An arginine on one of the target's strands sits where two kinds of chemistry meet: in the starting model, a binder glutamate pairs with its charge while a binder leucine rests against it. The target is a bacterial Rieske domain-containing protein, and the binder is a nanobody (VHH) of 119 residues. Every structure and every effect on binding described here is predicted by computer, not measured.

The target sequence: MTPPPRRWARITDSVADILRRGAWYPIVEDTSNGHIVVDVRTGERVRLSLSDVSVRQQPPDQWSVVTRTGVLRPTLGGKQGSTVVTTYGVCPHCHERQEFDGKPARLKCPCCGRESAVDWSQTC

The starting nanobody: QVQLVESGGGLVQPGGSLRLSCAASGRFFSYIDYNWVRQPPGKGLEWVSGISKDGSSTTYADSVEGRFTIIRDNDKKMVYLQMTSLKTEDTAVYYCARTDPGTNLVEYEGQGTQVTVSS

Predicted complex (target, then binder):
């Protein structure tokens, strides 16, 4: 039996380790007041405004491409520096972030092992 | 919908003190690590200080450690930078910035606040 269709939301902002820019989350509740509720993981629910997300009717099956511009903060062994531009993928299945080597059409996730196309037509 | 608004800058003499404020909007403030970065005249941006989401960890660039203190107030959605023993080298536009947890980049959106340390 095929489960009923489910909607999925991708946010346009990063929220710490709760919501990742570029990650798709299943919508578990849709309200008439312009908000949705997504399931982020381990039963945690987050309410979002529809104006802050992209929505799709099918399970996510492509890596999202995210480009960020920022200042590198020091880490263990890291270099404090000027503005950098970083482009990375977000796995449609497990949300793992992965830097690209070149501009691949498909990428295997090192975390969950699944291979998916990369959506270069739309950056986050 | 998070926006960052810096304030509290001004003209001070060397050795003086100043407290910068960062007002954040958005309901996820308490989930986010915050930072201060600065841009000295004619130079690139440099990271100054960071504070973890729960306030339990603070970090500082070597050039400001012992003189600057980063503070957050999660109830008011505020981040502060308490600056003491100011030097002319501290002259810069100061920006409040969020840490992206996956990339270790700090991202600023505000106009910044000017700090000028001059005799």
């Amino acid at each position: 039996m095929t489960p009923p269709p489910r909607r999925w939301a991708r946010i346009t902002d990063s929220v710490a380790d709760i919501l990742r820019r570029g990650a798709w989350y299943p919508i578990v509740e849709d309200t008439s007041n312009g908000h949705i509720v997504v399931d982020v993981r381990t039963g945690e629910r987050v309410r979002l405004s529809l104006s802050d997300v992209s929505v799709r009717q099918q399970p996510p099956d492509q890596w999202s491409v995210v480009t960020r511009t920022g200042v590198l903060r020091p880490t263990l062994g890291g270099k404090q520096g000027s503005t950098v531009v970083t482009t990375y993928g977000v796995c449609p299945h497990c949300h793992e972030r992965q830097e690209f080597d070149g501009k691949p059409a498909r990428l295997k996730c090192p975390c969950c092992g699944r291979e998916s196309a990369v959506d270069w037509s739309q950056t986050c | 919908q998070v926006q960052l608004v810096e304030s509290g800058g001004g003209l001070v003499q060397p050795g003086g003190s100043l407290r910068l404020s960062c007002a954040a909007s958005g309901r996820f403030f308490s989930y986010i690590d915050y930072n201060w970065v600065r841009q000295p005249p004619g130079k690139g941006l440099e990271w100054v200080s960071g504070i973890s989401k729960d306030g339990s960890s603070t970090t500082y660039a070597d050039s400001v450690e012992g003189r600057f203190t980063i503070i957050r107030d999660n109830d008011k959605k505020m981040v502060y930078l308490q600056m003491t023993s100011l030097k002319t080298e501290d002259t810069a536009v100061y920006y409040c910035a969020r840490t992206d947890p996956g990339t270790n980049l700090v991202e600023y959106e505000g106009q910044g606040t000017q700090v000028t340390v001059s005799s």

Residues are numbered sequentially along each chain, without an antibody numbering scheme. In each step, a script makes one or more substitutions in the best design so far, called the reference, and the result is compared with that reference.

## Step 1: Arg27, Asp100 and Asn104

What does R27T+D100R+N104V do to the starting design? The binder's Arg27 lies against target Arg47 and hydrogen-bonds to its backbone. Binder Asp100 hydrogen-bonds to target Ser14, while binder Asn104 only grazes target Val71, Leu72 and Arg73.

The variant ranks far lower and cannot be placed reliably on the target. An arginine at position 100 may be repelled by the target's own arginines, but the three substitutions cannot be separated. The starting design remains the reference.

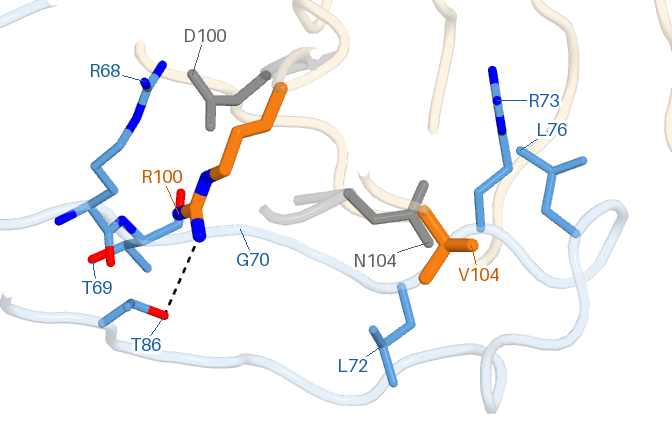
N104V and D100R near target Arg68, Arg73 and Leu76, with old side chains in gray, new ones in orange and target residues in blue. The close-ups each come from a single predicted structure, whose polar contacts are dashed; some don't hold up in repeat predictions, and the text doesn't count them.

## Step 2: Lysine at 101

The binder's Pro101 rests on target Ala16, so what happens when P101K trades its ring for a long, charged side chain?

The substitution is predicted to diminish binding and is dropped. No dependable pose emerges, so there are no contacts to explain why.

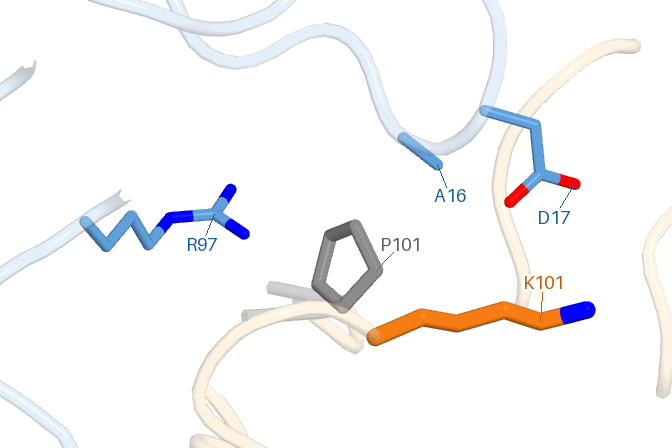
P101K beside target Ala16, Asp17 and Arg97.

## Step 3: Ser52, Pro101 and Gly102

How does the same lysine fare as part of S52N+P101K+G102D? In the binder, Ser52 has no consistent partner, Pro101 touches target Ala16, and Gly102 just reaches target Arg97.

This combination is predicted to boost binding greatly, and all three substitutions enter the new reference. Binder Asn52 still makes no steady contact, while Lys101 stays on target Ala16 and adds a salt bridge to target Asp17. Binder Asp102 forms a salt bridge with target Arg20, hydrogen-bonds to target Tyr88, and lies against target Arg97, to which its backbone also hydrogen-bonds.

Since P101K alone ranks lower, the gain depends on at least one of its companions. Filling the space beside the former glycine is a plausible cause, though that change is not isolated.

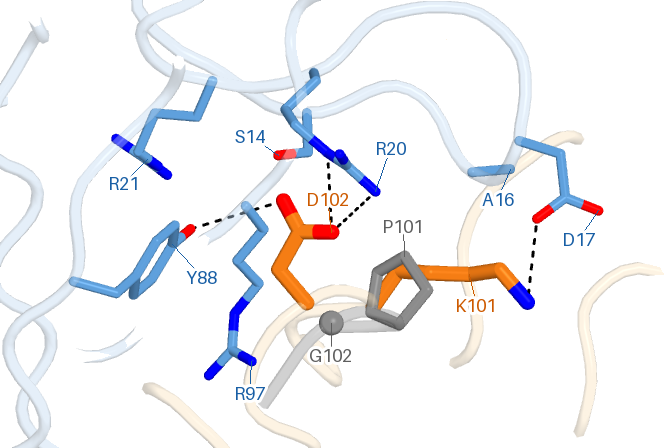
G102D and P101K with target Ala16, Asp17, Arg20, Tyr88 and Arg97.

## Step 4: Thr99, Asp102 and Val106

What follows from T99Q+D102Q+V106I? The binder's Thr99 brushes target Arg73, and its Asp102 engages target Arg20, Tyr88 and Arg97. Its Val106 shares a backbone hydrogen bond with target Val71 and nestles against that residue and target Arg73.

A much weaker binder is expected, with no trustworthy pose, and the reference stands. The lost charge at 102 or crowding at 99 or 106 could each contribute.

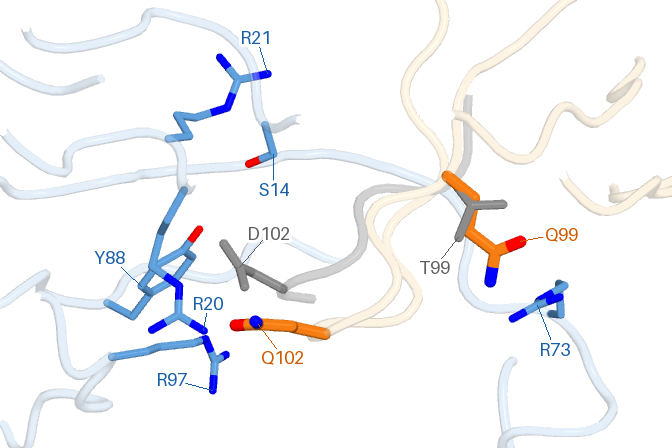
D102Q and T99Q laid onto the earlier design's pose, near target Arg20, Arg73, Tyr88 and Arg97.

## Step 5: Tyrosine at 105

How does the site respond to L105Y? The binder's Leu105 sits among target Arg68, Thr69, Gly70, Leu72 and Val84.

The design ranks far lower and is set aside, its position on the target uncertain. Leucine probably fits this hollow closely, leaving little room for a longer, rigid ring with a polar tip.

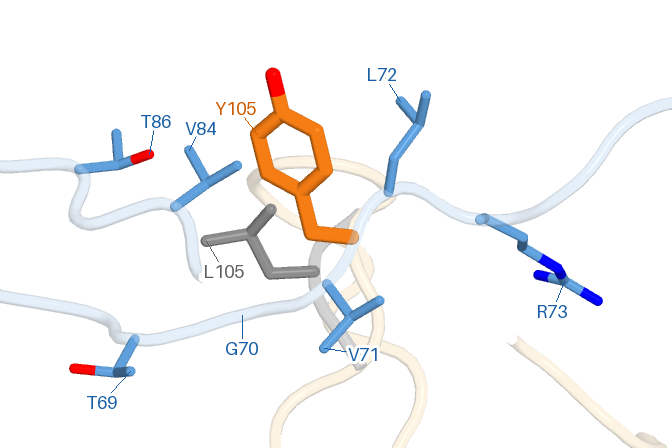
L105Y among target Thr69, Gly70, Leu72 and Val84.

## Step 6: Phe28, Asn35 and Asp102

Where does F28M+N35Q+D102Q lead? Binder Phe28 leans on target Val46 and Leu48, binder Asn35 skims target Arg73, and binder Asp102 has its links to target Arg20, Tyr88 and Arg97.

Together they are predicted to diminish binding sharply, and none is kept. The modelled complex is too uncertain to interpret. D102Q now appears in two poorly ranked variants, which casts suspicion on it, but it has company both times.

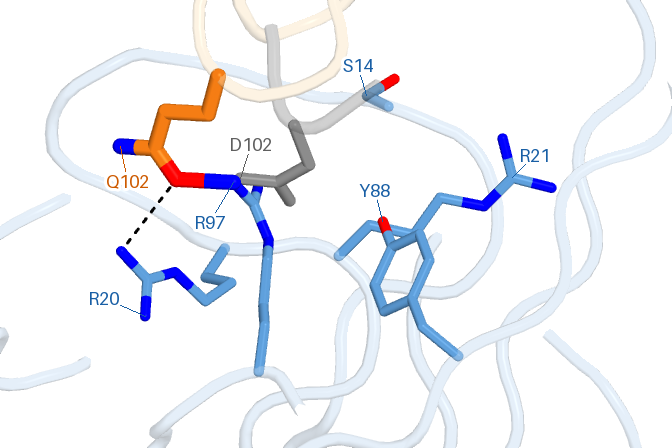
D102Q near target Arg20, Tyr88 and Arg97.

## Step 7: Aspartate at 104

Binder Asn104 lies against target Leu76, so what does a negative charge do there, in N104D?

The ranking is about the same, and the reference keeps its asparagine. Asp104 retains the contact with target Leu76 and gains a salt bridge to target Arg73. That ion pair may only repay the cost of drawing both charges away from water.

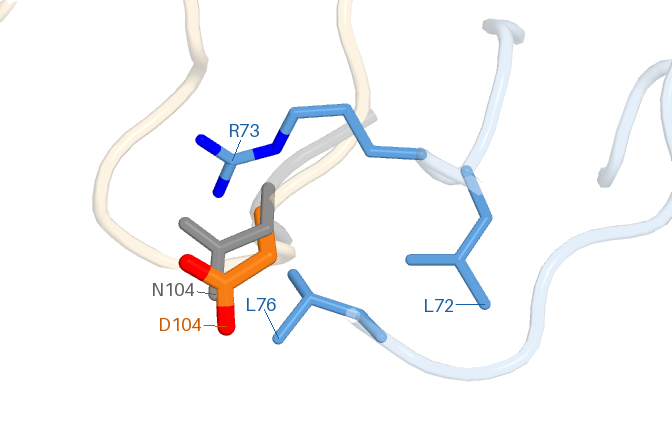
N104D with target Leu72, Arg73 and Leu76.

## Step 8: Phe28, Tyr31 and Lys101

What is the effect of F28N+Y31V+K101H? The binder's Phe28 covers target Val46 and Leu48, and its Tyr31 covers target Ile18. Its Lys101 touches target Ala16 and pairs with target Asp17.

The variant ranks lower and goes no further. Binder Asn28 scarcely reaches target Val15, while binder Val31 and His101 both touch target Ala16, the histidine also hydrogen-bonding to its backbone. Binder Asp102 switches its salt bridge from target Arg20 to Arg97, and binder Asp100 gains one with target Arg21. Removing two aromatic rings from a hydrophobic patch may be the cost, although the lysine's salt bridge disappears too.

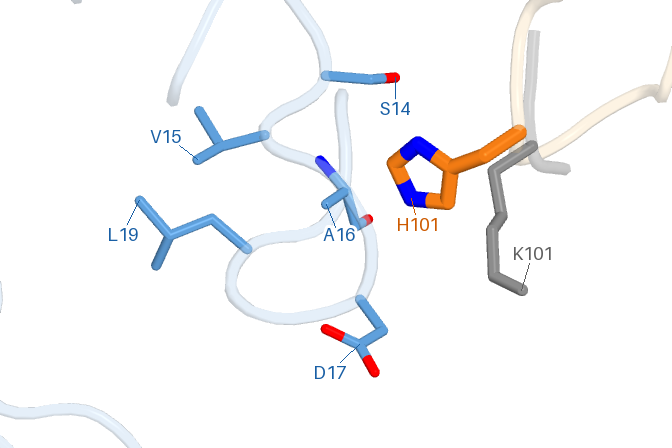
K101H beside target Val15, Ala16 and Asp17.

## Step 9: Tryptophan at 107

The binder's Glu107 runs alongside target Arg68 and forms a salt bridge with it. What if E107W offers that arginine an aromatic ring instead?

The result is expected to be a far weaker binder, so the glutamate stays. No convincing pose is found. Tryptophan can stack on arginine, but this spot seems to prefer an opposite charge, less bulk, or both.

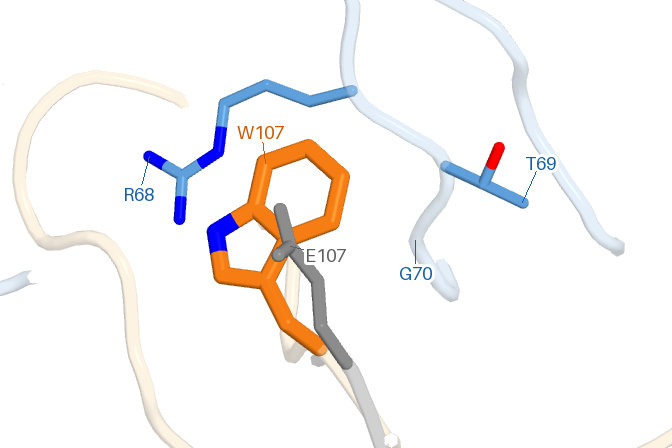
E107W next to target Arg68, Thr69 and Gly70.

## Step 10: Glutamate at 100

What difference does one extra methylene make in D100E? In the reference, binder Asp100 has only glancing contact with target Arg21, Arg68 and Tyr88.

This substitution is predicted to diminish binding greatly and is discarded. The variant has no reliable pose to inspect. With the charge unchanged, side-chain length or an effect on loop shape is the likely issue.

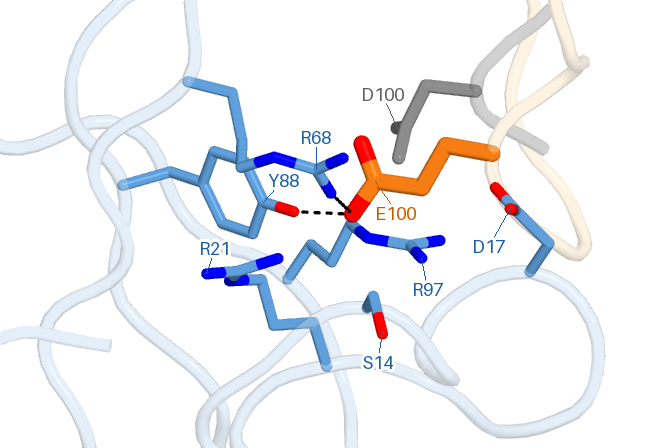
D100E amid target Arg21, Arg68 and Tyr88.

## Step 11: Isoleucine at 103

Binder Thr103 fits against target Arg68, Thr86 and Tyr88, so how does the more hydrophobic T103I compare?

It ranks far lower, and threonine is retained. Ile103 still meets target Arg68 and Tyr88 but leaves Thr86. Binder Asp100 gains a salt bridge to target Arg68, yet the binder's Trp47, Asn104 and Leu105 lose their respective links to target Gln80, Leu76 and Arg68. The larger side chain appears to shift the interface well beyond its own position.

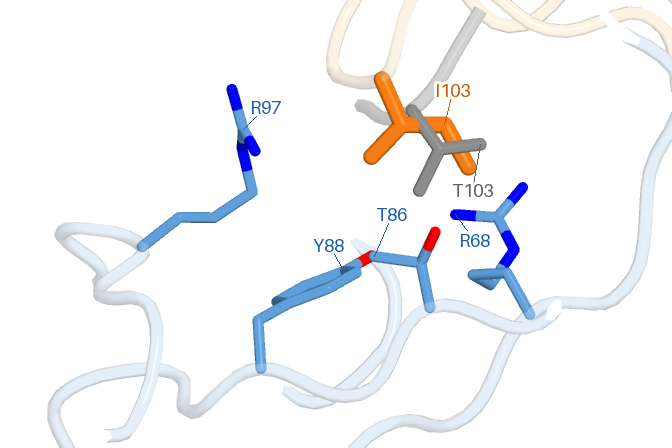
T103I with target Arg68, Thr86 and Tyr88.

## Step 12: Phenylalanine at 106

What comes of enlarging binder Val106 with V106F? The valine contacts target Val71 and Arg73, and its backbone hydrogen-bonds to that of Val71.

A much weaker binder is predicted, leaving the reference unchanged. The backbone bond survives, but the ring lies on target Arg73 and Pro74, and binder Tyr108 takes up target Val71. The binder's Trp47, Lys101 and Asn104 lose close packing with target Arg73, Asp17 and Leu76, respectively. The ring probably makes room by displacing its neighbors.

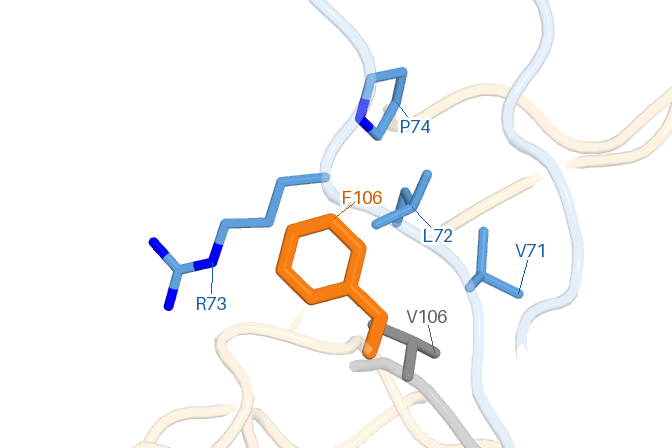
V106F near target Val71, Arg73 and Pro74.

## Step 13: Alanine at 100

What happens when D100A removes the binder carboxylate that hovers near target Arg21, Arg68 and Tyr88?

The variant ranks far lower and is not adopted, even though Ala100 settles against target Arg68 and binder Phe28 picks up target Ile18. Taken with D100E and the variant containing D100R, this suggests that the position needs a negative charge on a short side chain, suited to the nearby target arginines.

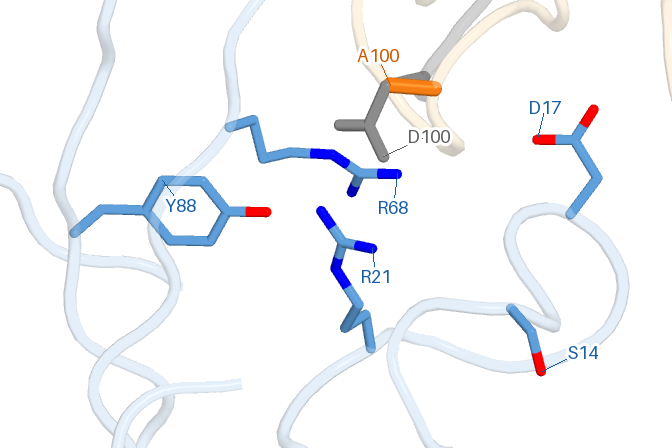
D100A amid target Arg21, Arg68 and Tyr88.

## Step 14: Methionine at 104

Since binder Asn104 touches the hydrophobic Leu76 of the target, what does N104M bring?

Predicted binding is essentially unchanged, and the reference stays. Met104 touches the same leucine. Asparagine, aspartate and methionine all rank alike, suggesting that this contact asks little of side-chain chemistry.

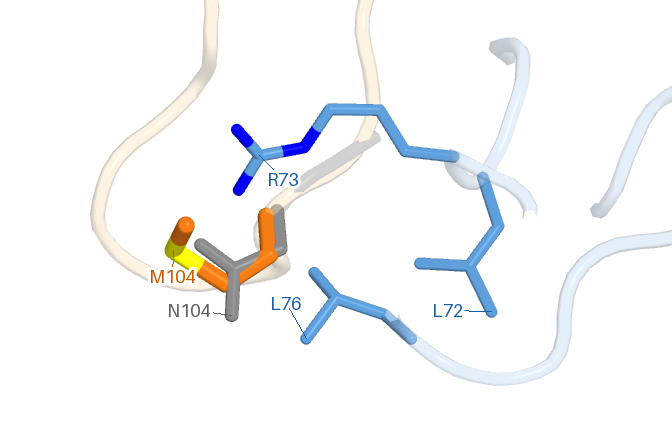
N104M with target Leu72, Arg73 and Leu76.

## Step 15: Tyrosine at 102

How does D102Y play out? It replaces the binder aspartate that forms a salt bridge with target Arg20 and hydrogen bonds with target Tyr88 and Arg97.

The substitution is predicted to boost binding, and this design becomes the reference. Tyr102 gives up those polar links and lies against target Tyr88 and Arg97. Target Arg68 loses touch with binder Thr103 but gains close contact and a salt bridge with binder Asp100.

A broad ring may suit the flat groups of tyrosine and arginine, and the rearrangement around Asp100 may help too. Evidently position 102 does not require a charge.

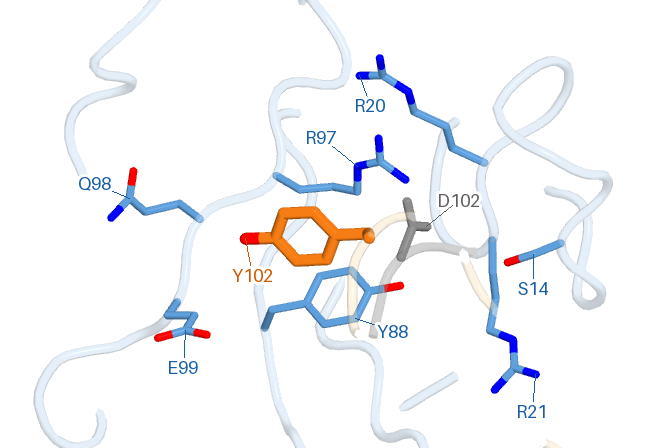
D102Y beside target Arg20, Tyr88 and Arg97.

## Step 16: Isoleucine at 102

With binder Tyr102 resting on target Tyr88 and Arg97, what does the branched side chain of Y102I do?

The design ranks far lower, so tyrosine carries forward. Ile102 reaches only target Arg97, and binder Glu107 no longer lies snugly against target Arg68. Hydrophobicity alone seems insufficient here, and the ring's reach and flatness probably matter.

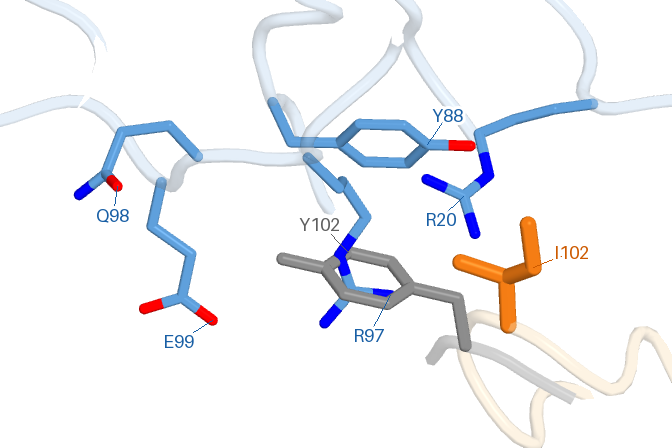
Y102I near target Tyr88, Arg97 and Gln98.

## Step 17: Arg27, Tyr31 and Glu107

How does R27E+Y31W+E107W compare with the reference? Binder Arg27 now only grazes target Val46 and Arg47, binder Tyr31 sits on target Ile18, and binder Glu107 pairs with target Arg68.

This is expected to be a far weaker binder and is passed over. Glu27 hydrogen-bonds to target His35, Trp31 spans target Val15 and Ile18, and Trp107 touches target Arg68 with no salt bridge. Among other shifts, a backbone hydrogen bond forms between binder Asn104 and target Arg73, while one between binder Leu45 and target Gly81 is lost. E107W is the leading suspect, given its result alone in an earlier reference.

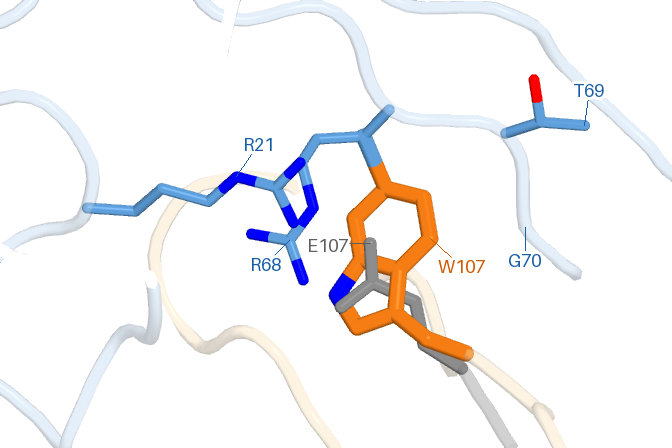
E107W with target Arg21, Arg68, Thr69 and Gly70.

## Step 18: Tryptophan at 31

What does Y31W do by itself, where the binder's tyrosine meets target Ile18?

It ranks about level with the reference, which is kept. Trp31 holds on to target Ile18 and adds Ala16, so either ring seems adequate. That points to the other substitutions as the source of the previous step's drop.

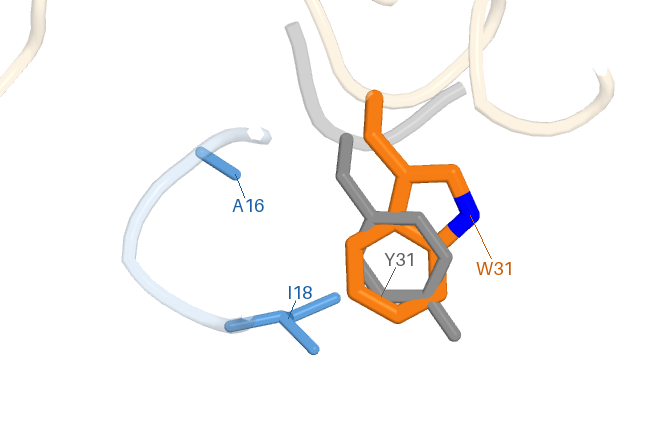
Y31W beside target Ala16 and Ile18.

## What this target wants

The best design overall comes from step 15. It carries S52N+P101K+G102Y relative to the start, ranks far higher, and has a confidently predicted interface.

Its sequence: QVQLVESGGGLVQPGGSLRLSCAASGRFFSYIDYNWVRQPPGKGLEWVSGINKDGSSTTYADSVEGRFTIIRDNDKKMVYLQMTSLKTEDTAVYYCARTDKYTNLVEYEGQGTQVTVSS

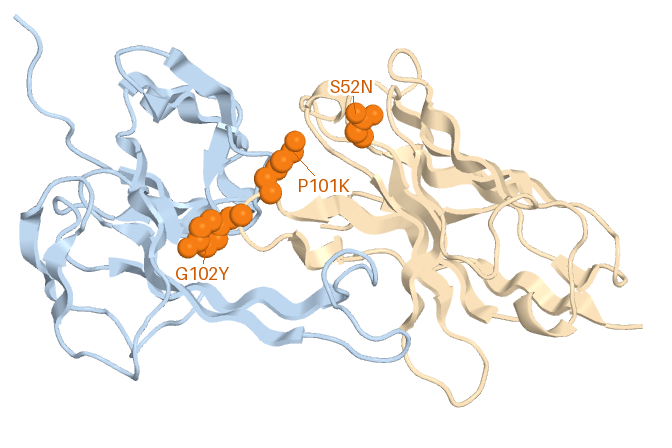
The whole final complex, with the target in pale blue, the binder in pale orange and the side chains that differ from the start as orange spheres.

The predictions favor an interface carried by binder positions 100 to 107. Two acids, a short aspartate at 100 and a glutamate at 107, pair with target Arg68. Between them, tyrosine is the best residue tried at 102, where it covers target Tyr88 and Arg97. Modest side chains suit the close fits: threonine at 103 against target Thr86 and Tyr88, leucine at 105 by target Leu72 and Val84, and valine at 106, whose backbone pairs with target Val71.

Around that loop, the models favor keeping aromatic residues at binder positions 28 and 31 over the patch around target Ile18. Further support, untested by substitution, comes from binder Leu45 on target Val71, binder Trp47 on target Arg73 and Pro74, and binder Arg98 paired with target Asp13. Binder position 104 tolerates varied chemistry. The binder's Asn52 and Lys101 show no steady contact in the final model, so their individual value is unclear.

The predictions argue against lengthening or neutralizing the binder's Asp100, placing isoleucine at 102, trading Glu107 for tryptophan, or adding bulk at 103, 105 or 106.